The starting design is a nanobody against bacterial CTP synthase (glutamine hydrolyzing).

Target: MKKVALIAEYDPSFEPHVATERALRHSADGAGLEIKGDWISTEDLGPELYSEYQGLWIGPGSPYRNMRKTLEVIRYARENDVPLLGTCGGFQHVILEIARNMLGFKEAEHAEYDPYASDLFISELACSLAGREMALSLTQGSRAAALYGSTRTTERYYCNFGVNPAYVEELKKAPIRVSGSDAEGEIRVVEIPAHRFFIATLFVPQARSTRSCPHPLVDGFVKAVSAPLTRFS

Starting design: DVQLVESGGGLVQPGGSLRLSCAASESTISLYPMAWYRQGPGEQRELVAVIFPSGKTRYADSVKGRFTISRDNAKNMVYLLMSNLRPEDTAVYYCNRNENDPWGQGTQVTVSS

Computed backbone of the complex, before any changes:
Amino acid sequence: MKKVALIAEYDPSFEPHVATERALRHSADGAGLEIKGDWISTEDLGPELYSEYQGLWIGPGSPYRNMRKTLEVIRYARENDVPLLGTCGGFQHVILEIARNMLGFKEAEHAEYDPYASDLFISELACSLAGREMALSLTQGSRAAALYGSTRTTERYYCNFGVNPAYVEELKKAPIRVSGSDAEGEIRVVEIPAHRFFIATLFVPQARSTRSCPHPLVDGFVKAVSAPLTRFS
Amino acid sequence: DVQLVESGGGLVQPGGSLRLSCAASESTISLYPMAWYRQGPGEQRELVAVIFPSGKTRYADSVKGRFTISRDNAKNMVYLLMSNLRPEDTAVYYCNRNENDPWGQGTQVTVSS
């Protein structure tokens, strides 16, 4: 039986967390796979996680109680080809990890943790997206577009923070692919093409998952967790 | 952008071996996954092997057990050791950092009797 670490400060009254559990089940059941999801607080992250879990889902919610440990786990997945799905706060922390560890911005920060930091890669959105469904475009030829079967989709957001526009050109220097953007060109999806599965979204794909129609990003994540990819699929 | 120069290709008989080299212009390749791709006549370019910053590797099923990717970060070099070559391995081989760089000229590998 494969195991997924669901990383966030679990709150059963927070709709996106409940949706995470359901979406994992929808995709596992739809594929006929035995997958267990365990919630792990960011304070409890440690090296034993790497041998126990075959996939990492950096869940919705912010701030995390332990950003440093969360960034270490994201780095491990990135460097070791461990399947990772980052959503909402998870997307935000994927961006911070890349900024600090790949682009050399050691002081890269999230405005919710420290609004006065010098390099706010994650800043408050001009308009809150919390509770909204918004259209976005997916880059043709990307993993995300292939999973959706389309270059357009509509997704639900729960967040007030996103990529600071001042750092978009710096982020493009990293070996990530911006595979989803909104109508204004704001970054909504990033992925690592050579990885088994490494996709992060500012939106919350689990919120749209149902038993009869599991979300395609979660399907892709579950498949990567459960079996070796054939040709990096 | 990083410039990547492939070399080491050639004509070889089935069952033979070749070692491909990729010279990178930038010394920070250790931070990125580095990969070999190939494109046969009339085919789309396909990922063959990847090496991650940790040293972990992954291979396409068609080459697993026959090809070995490696790198020397001090020399900014990535290698592909190809063994037990088959006619279907005939292609132009390219290296790239996660598909983000301009593609080089590649190096031709031809496997024929």

Numbering runs sequentially along each chain, not by an antibody scheme. All structures and outcomes here are computed, and none has been tested experimentally.

The binder's CDR2 lies across target E79 and N80, at the end of a helix, and the loop residues D81 and A194 to R196. CDR1 and CDR3 meet around target P175. Each round mutates the baseline, the best design so far.

## Round 1

Binder Y32 rests on target M102 and P175, and P53 on E79. Binder R58 forms a salt bridge with target D81, hydrogen-bonds to the A194 backbone and lies against R196. Is a colleague right that Y32F+P53A+R58Y binds more poorly than the baseline?

Result: Yes, predicted binding is far weaker. The variant cannot be placed reliably. Losing the salt bridge is a plausible cause, though the mutations cannot be separated.

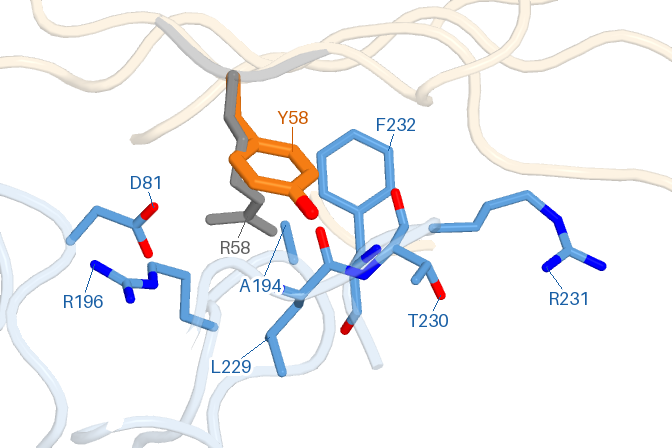
R58Y laid onto the earlier pose near target D81, A194 and R196, with the old side chain gray, the new one orange and target residues blue. Dashes in these pictures mark polar contacts in a single prediction; the text goes by what most predictions agree on, which may be fewer bonds.

## Round 2

Binder F52 lies against target E79, D81 and H195. Binder S54 hydrogen-bonds to target E79 and N80, and N100 to the A174 backbone. Could F52W+S54A+N100D give a tighter hold?

Result: No, the modelled hold is much looser, with no dependable pose. Tryptophan may be too bulky, while alanine and aspartate each remove a side-chain hydrogen-bond donor.

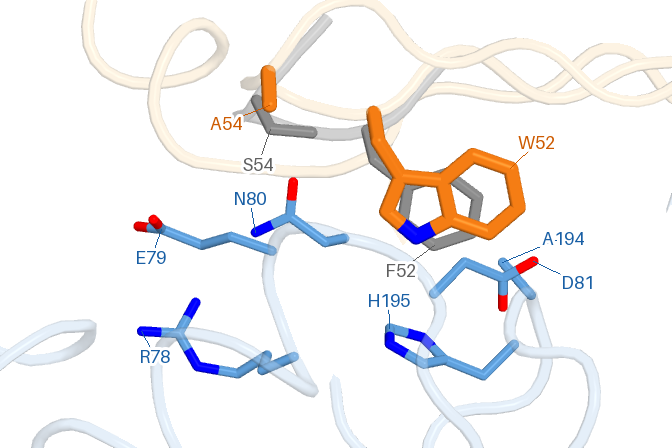
F52W and S54A beside target E79, N80, D81 and H195.

## Round 3

Binder S30 has no steady contact, and P53 touches target E79. What is the net effect of S30R+P53V?

Result: A predicted net loss. Binder R30 finds no partner, and V53 still touches target E79. Binder P33 gains contact with target A194, but N98 loses its hydrogen bond there and N100 leaves P175, suggesting an unfavorable shift of CDR3.

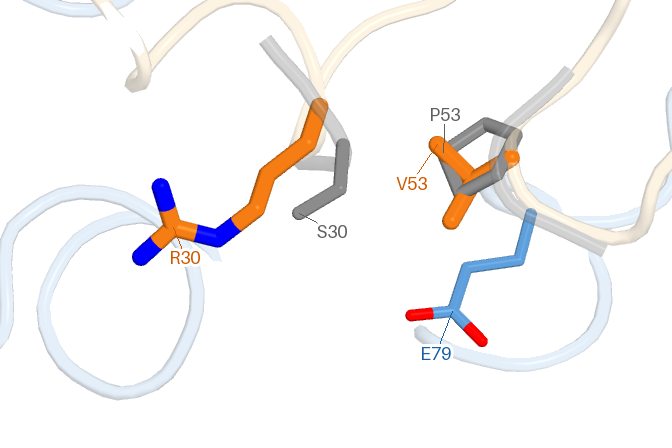
S30R and P53V, with target E79.

## Round 4

Binder P33, in CDR1, has no steady contact, while P53 meets target E79. True or false: P33L+P53V strengthens binding.

Result: True, predicted binding improves greatly, and this becomes the baseline. Binder L33 and framework L47 now touch target A194, R97 reaches P175, and N100 hydrogen-bonds to the I176 backbone. V53 stays against target E79. Since P53V also appeared in round 3, leucine is the likelier contributor, perhaps by filling space beside the small alanine.

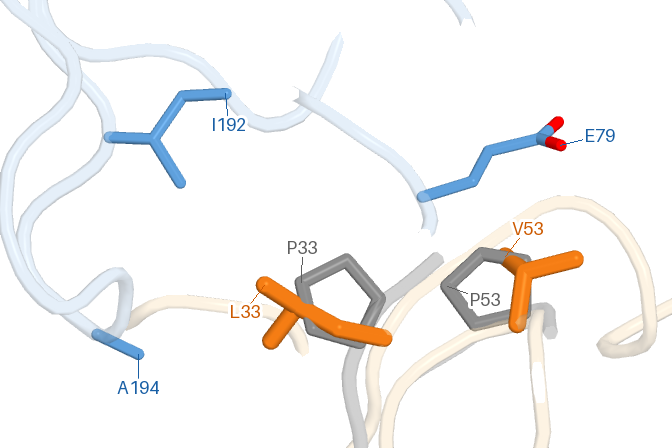
P33L and P53V, with target E79, I192 and A194.

## Round 5

Binder F52 covers target E79, D81 and H195, and K56 leans on N80. Is binding better after F52P+K56N, or not?

Result: Not better; it is predicted to be far worse, and the pose is uncertain. Proline removes the aromatic surface and may distort CDR2, while asparagine shortens the reach toward target N80.

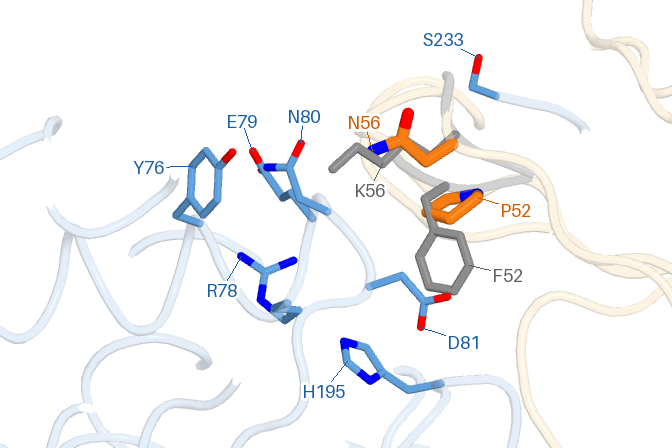
F52P and K56N laid onto the earlier pose, near target E79, N80, D81 and H195.

## Round 6

Binder S54 hydrogen-bonds to target E79 and N80, and binder E99 forms a salt bridge with target R177. A colleague expects S54T+E99L to bind more poorly. Do you agree?

Result: The prediction sides with the colleague. Binder T54 keeps hydrogen bonds to both partners but loses the backbone-to-backbone one with E79. Binder L99 touches target P193 but cannot pair with R177, and R97 and N98 lose contacts at target P175 and P193. Either lost polar interaction could explain the decline.

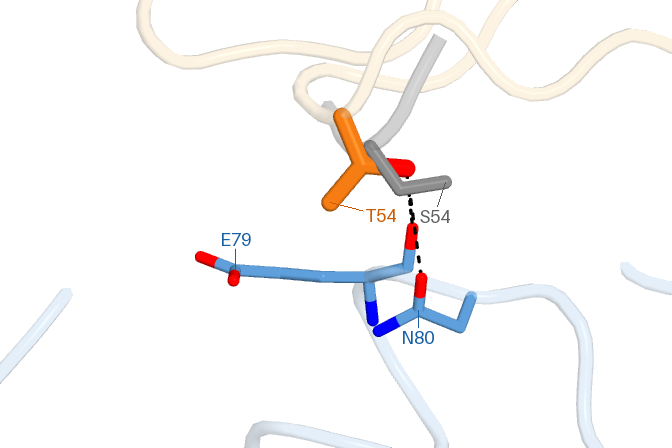
S54T beside target E79 and N80.

## Round 7

Binder T57, in CDR2, has no steady contact. Could T57N tighten the hold?

Result: No, the predicted hold stays similar, and the baseline stands. Binder N57 touches S233, the target's last residue, which is probably too peripheral to matter.

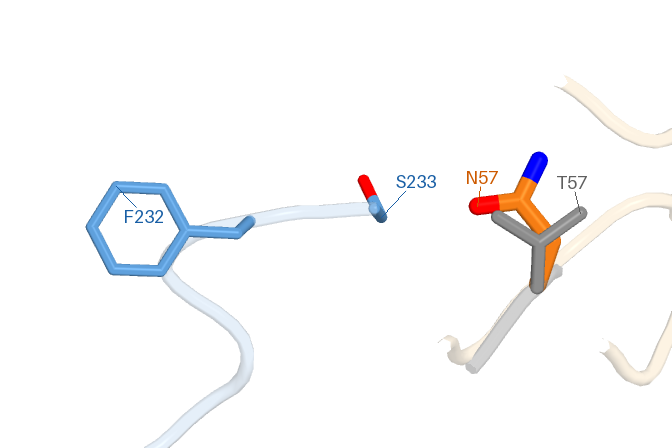
T57N near target F232 and S233.

## Round 8

Binder G55 has no steady contact, and Y59 grazes target T230 and F232. Binder N98 hydrogen-bonds to the backbone of target P175 and A194 and touches I192 and P193. What is the net effect of G55K+Y59R+N98V?

Result: A net loss in computed binding. Binder K55 finds no partner, R59 only brushes target F232, and V98 rests on P175 and P193 without hydrogen bonds. Valine may suit these backbone groups poorly, but replacing glycine could also strain CDR2.

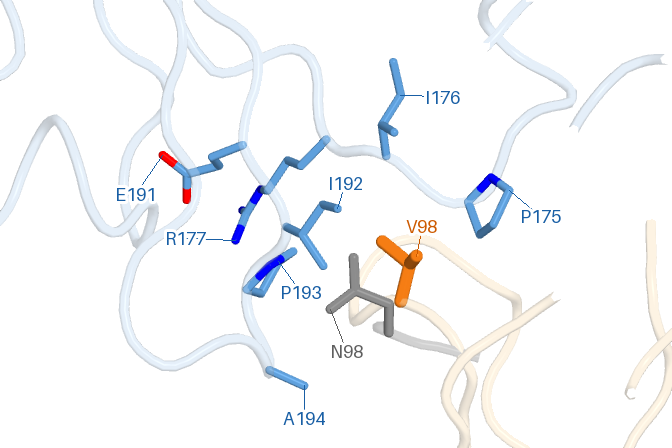
N98V among target P175, I192, P193 and A194.

## Round 9

Binder L31 lightly touches target R78 and M102, and V53 meets E79. True or false: L31E+V53Y strengthens binding.

Result: False; predicted binding gets much weaker. Binder E31 makes no steady contact despite the nearby arginine, and Y53 stays on target E79. Binder E99 gains target P193, but S54 loses its backbone-to-backbone bond, R97 leaves P175 and N98 leaves P193. The bulky tyrosine may displace CDR2.

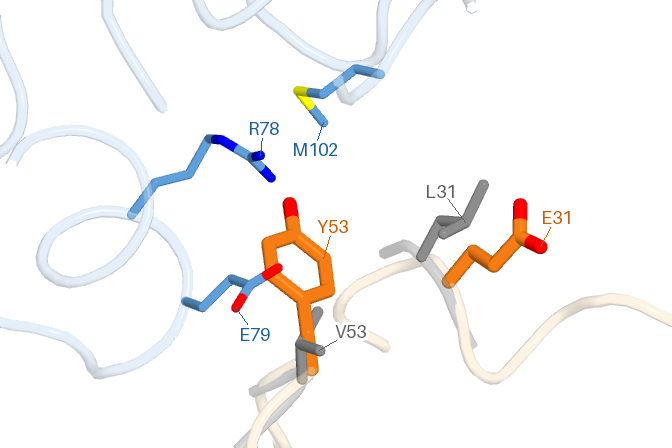
L31E and V53Y, with target R78, E79 and M102.

## Round 10

Binder F52 and R58 both meet target D81, the ring by close contact and the arginine by a salt bridge. Is binding better after F52T+R58V?

Result: No, it is modelled as far worse, without a trustworthy pose. These short side chains probably leave the D81 patch uncovered and its charge unpaired.

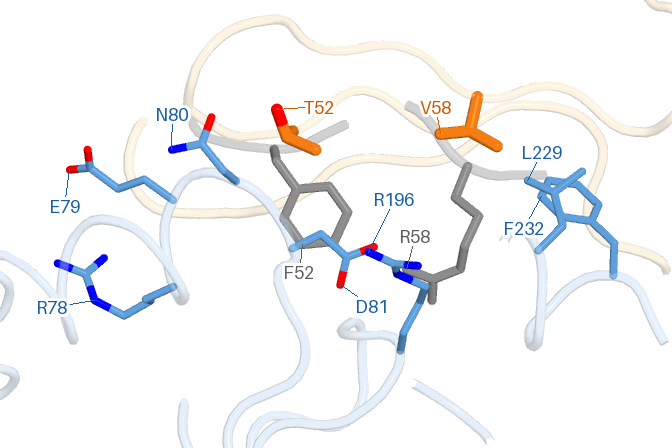
F52T and R58V near target E79, D81 and R196.

## Round 11

Binder V50 touches target A194, F52 covers E79, D81 and H195, and T57 has no steady contact. Is a colleague right to expect poorer binding from V50S+F52M+T57R?

Result: Yes, far poorer in the prediction, with no settled placement. Serine gives up nonpolar surface, and flexible methionine may be a poor substitute for a flat ring.

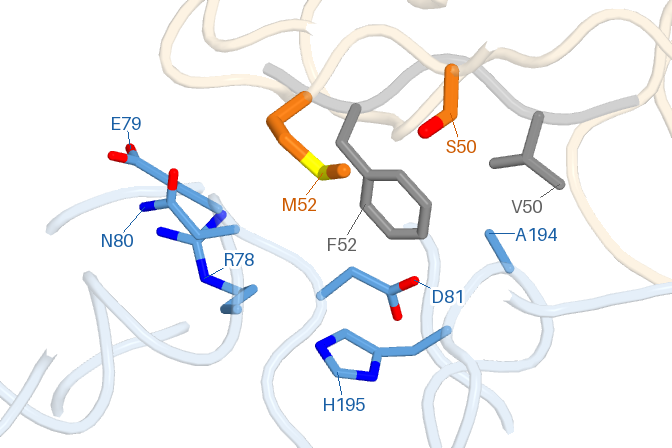
V50S and F52M near target E79, D81, A194 and H195.

## Round 12

Binder N98 sits against target I192 and P193, hydrogen-bonding to the P175 and A194 backbone. Could N98S give a tighter hold?

Result: Yes, the predicted hold is tighter, and N98S joins the baseline. Binder S98 keeps only contact with target P175, while R97 gains a hydrogen bond to the K173 backbone. The asparagine's bonds are thus dispensable. A small polar residue may let CDR3 settle better than asparagine or branched valine does.

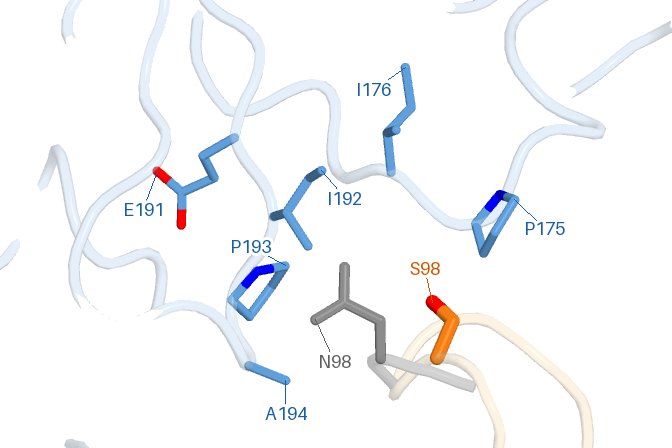
N98S among target P175, I192, P193 and A194.

## Round 13

Binder M34 has no steady contact, V53 touches target E79, and N100 now only skims I176 and R177. What is the net effect of M34L+V53P+N100G?

Result: A predicted net gain, and all three are carried forward. Binder L34 and G100 make no steady contact, and the restored P53 meets target E79. Binder E99 gains target P193, while Y32 loses M102, L47 loses F232 and R97 loses its K173 bond. The contacts do not explain the gain.

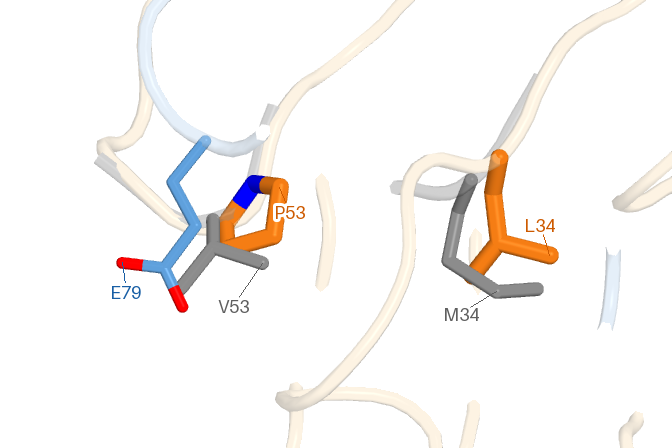
M34L and V53P, with target E79.

## Round 14

Binder V50 grazes target A194, G55 grazes S233, and S54 hydrogen-bonds to E79 and N80. True or false: V50Q+S54T+G55E strengthens binding.

Result: False; computed binding is far weaker, and the pose is unreliable. Threonine may disturb the bonds to target E79, as round 6 suggests, and glutamate adds negative charge near an acidic patch.

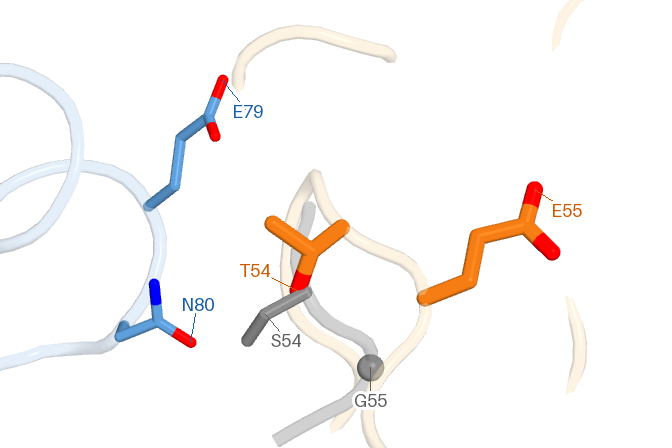
S54T and G55E beside target E79 and N80.

## What the predictions favor

The best design comes from round 13 and carries P33L+M34L+N98S+N100G. It is predicted to bind far better than the start, with a confidently modelled interface.

Final design: DVQLVESGGGLVQPGGSLRLSCAASESTISLYLLAWYRQGPGEQRELVAVIFPSGKTRYADSVKGRFTISRDNAKNMVYLLMSNLRPEDTAVYYCNRSEGDPWGQGTQVTVSS

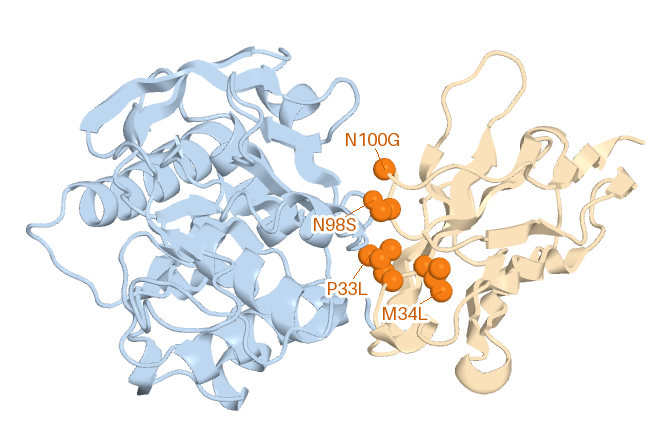
The final complex, with the target pale blue, the binder pale orange and side chains that differ from the start as orange spheres.

Against target E79 to D81, the predictions favor a CDR2 with a phenyl ring at 52, compact proline or valine at 53, serine at 54 for hydrogen bonds, and arginine at 58 to pair with D81. Target A194 suits nonpolar neighbors, binder L33 and L47. Around target P175, the favored arrangement has binder Y32, R97 and a small serine at 98, with acidic E99 pairing with target R177.

The predictions discourage replacing binder F52, S54 or R58, putting bulk at 53, making 50 polar, or adding charge at 30, 31 or 55. These cautions all come from combined mutations, so the share of each remains uncertain.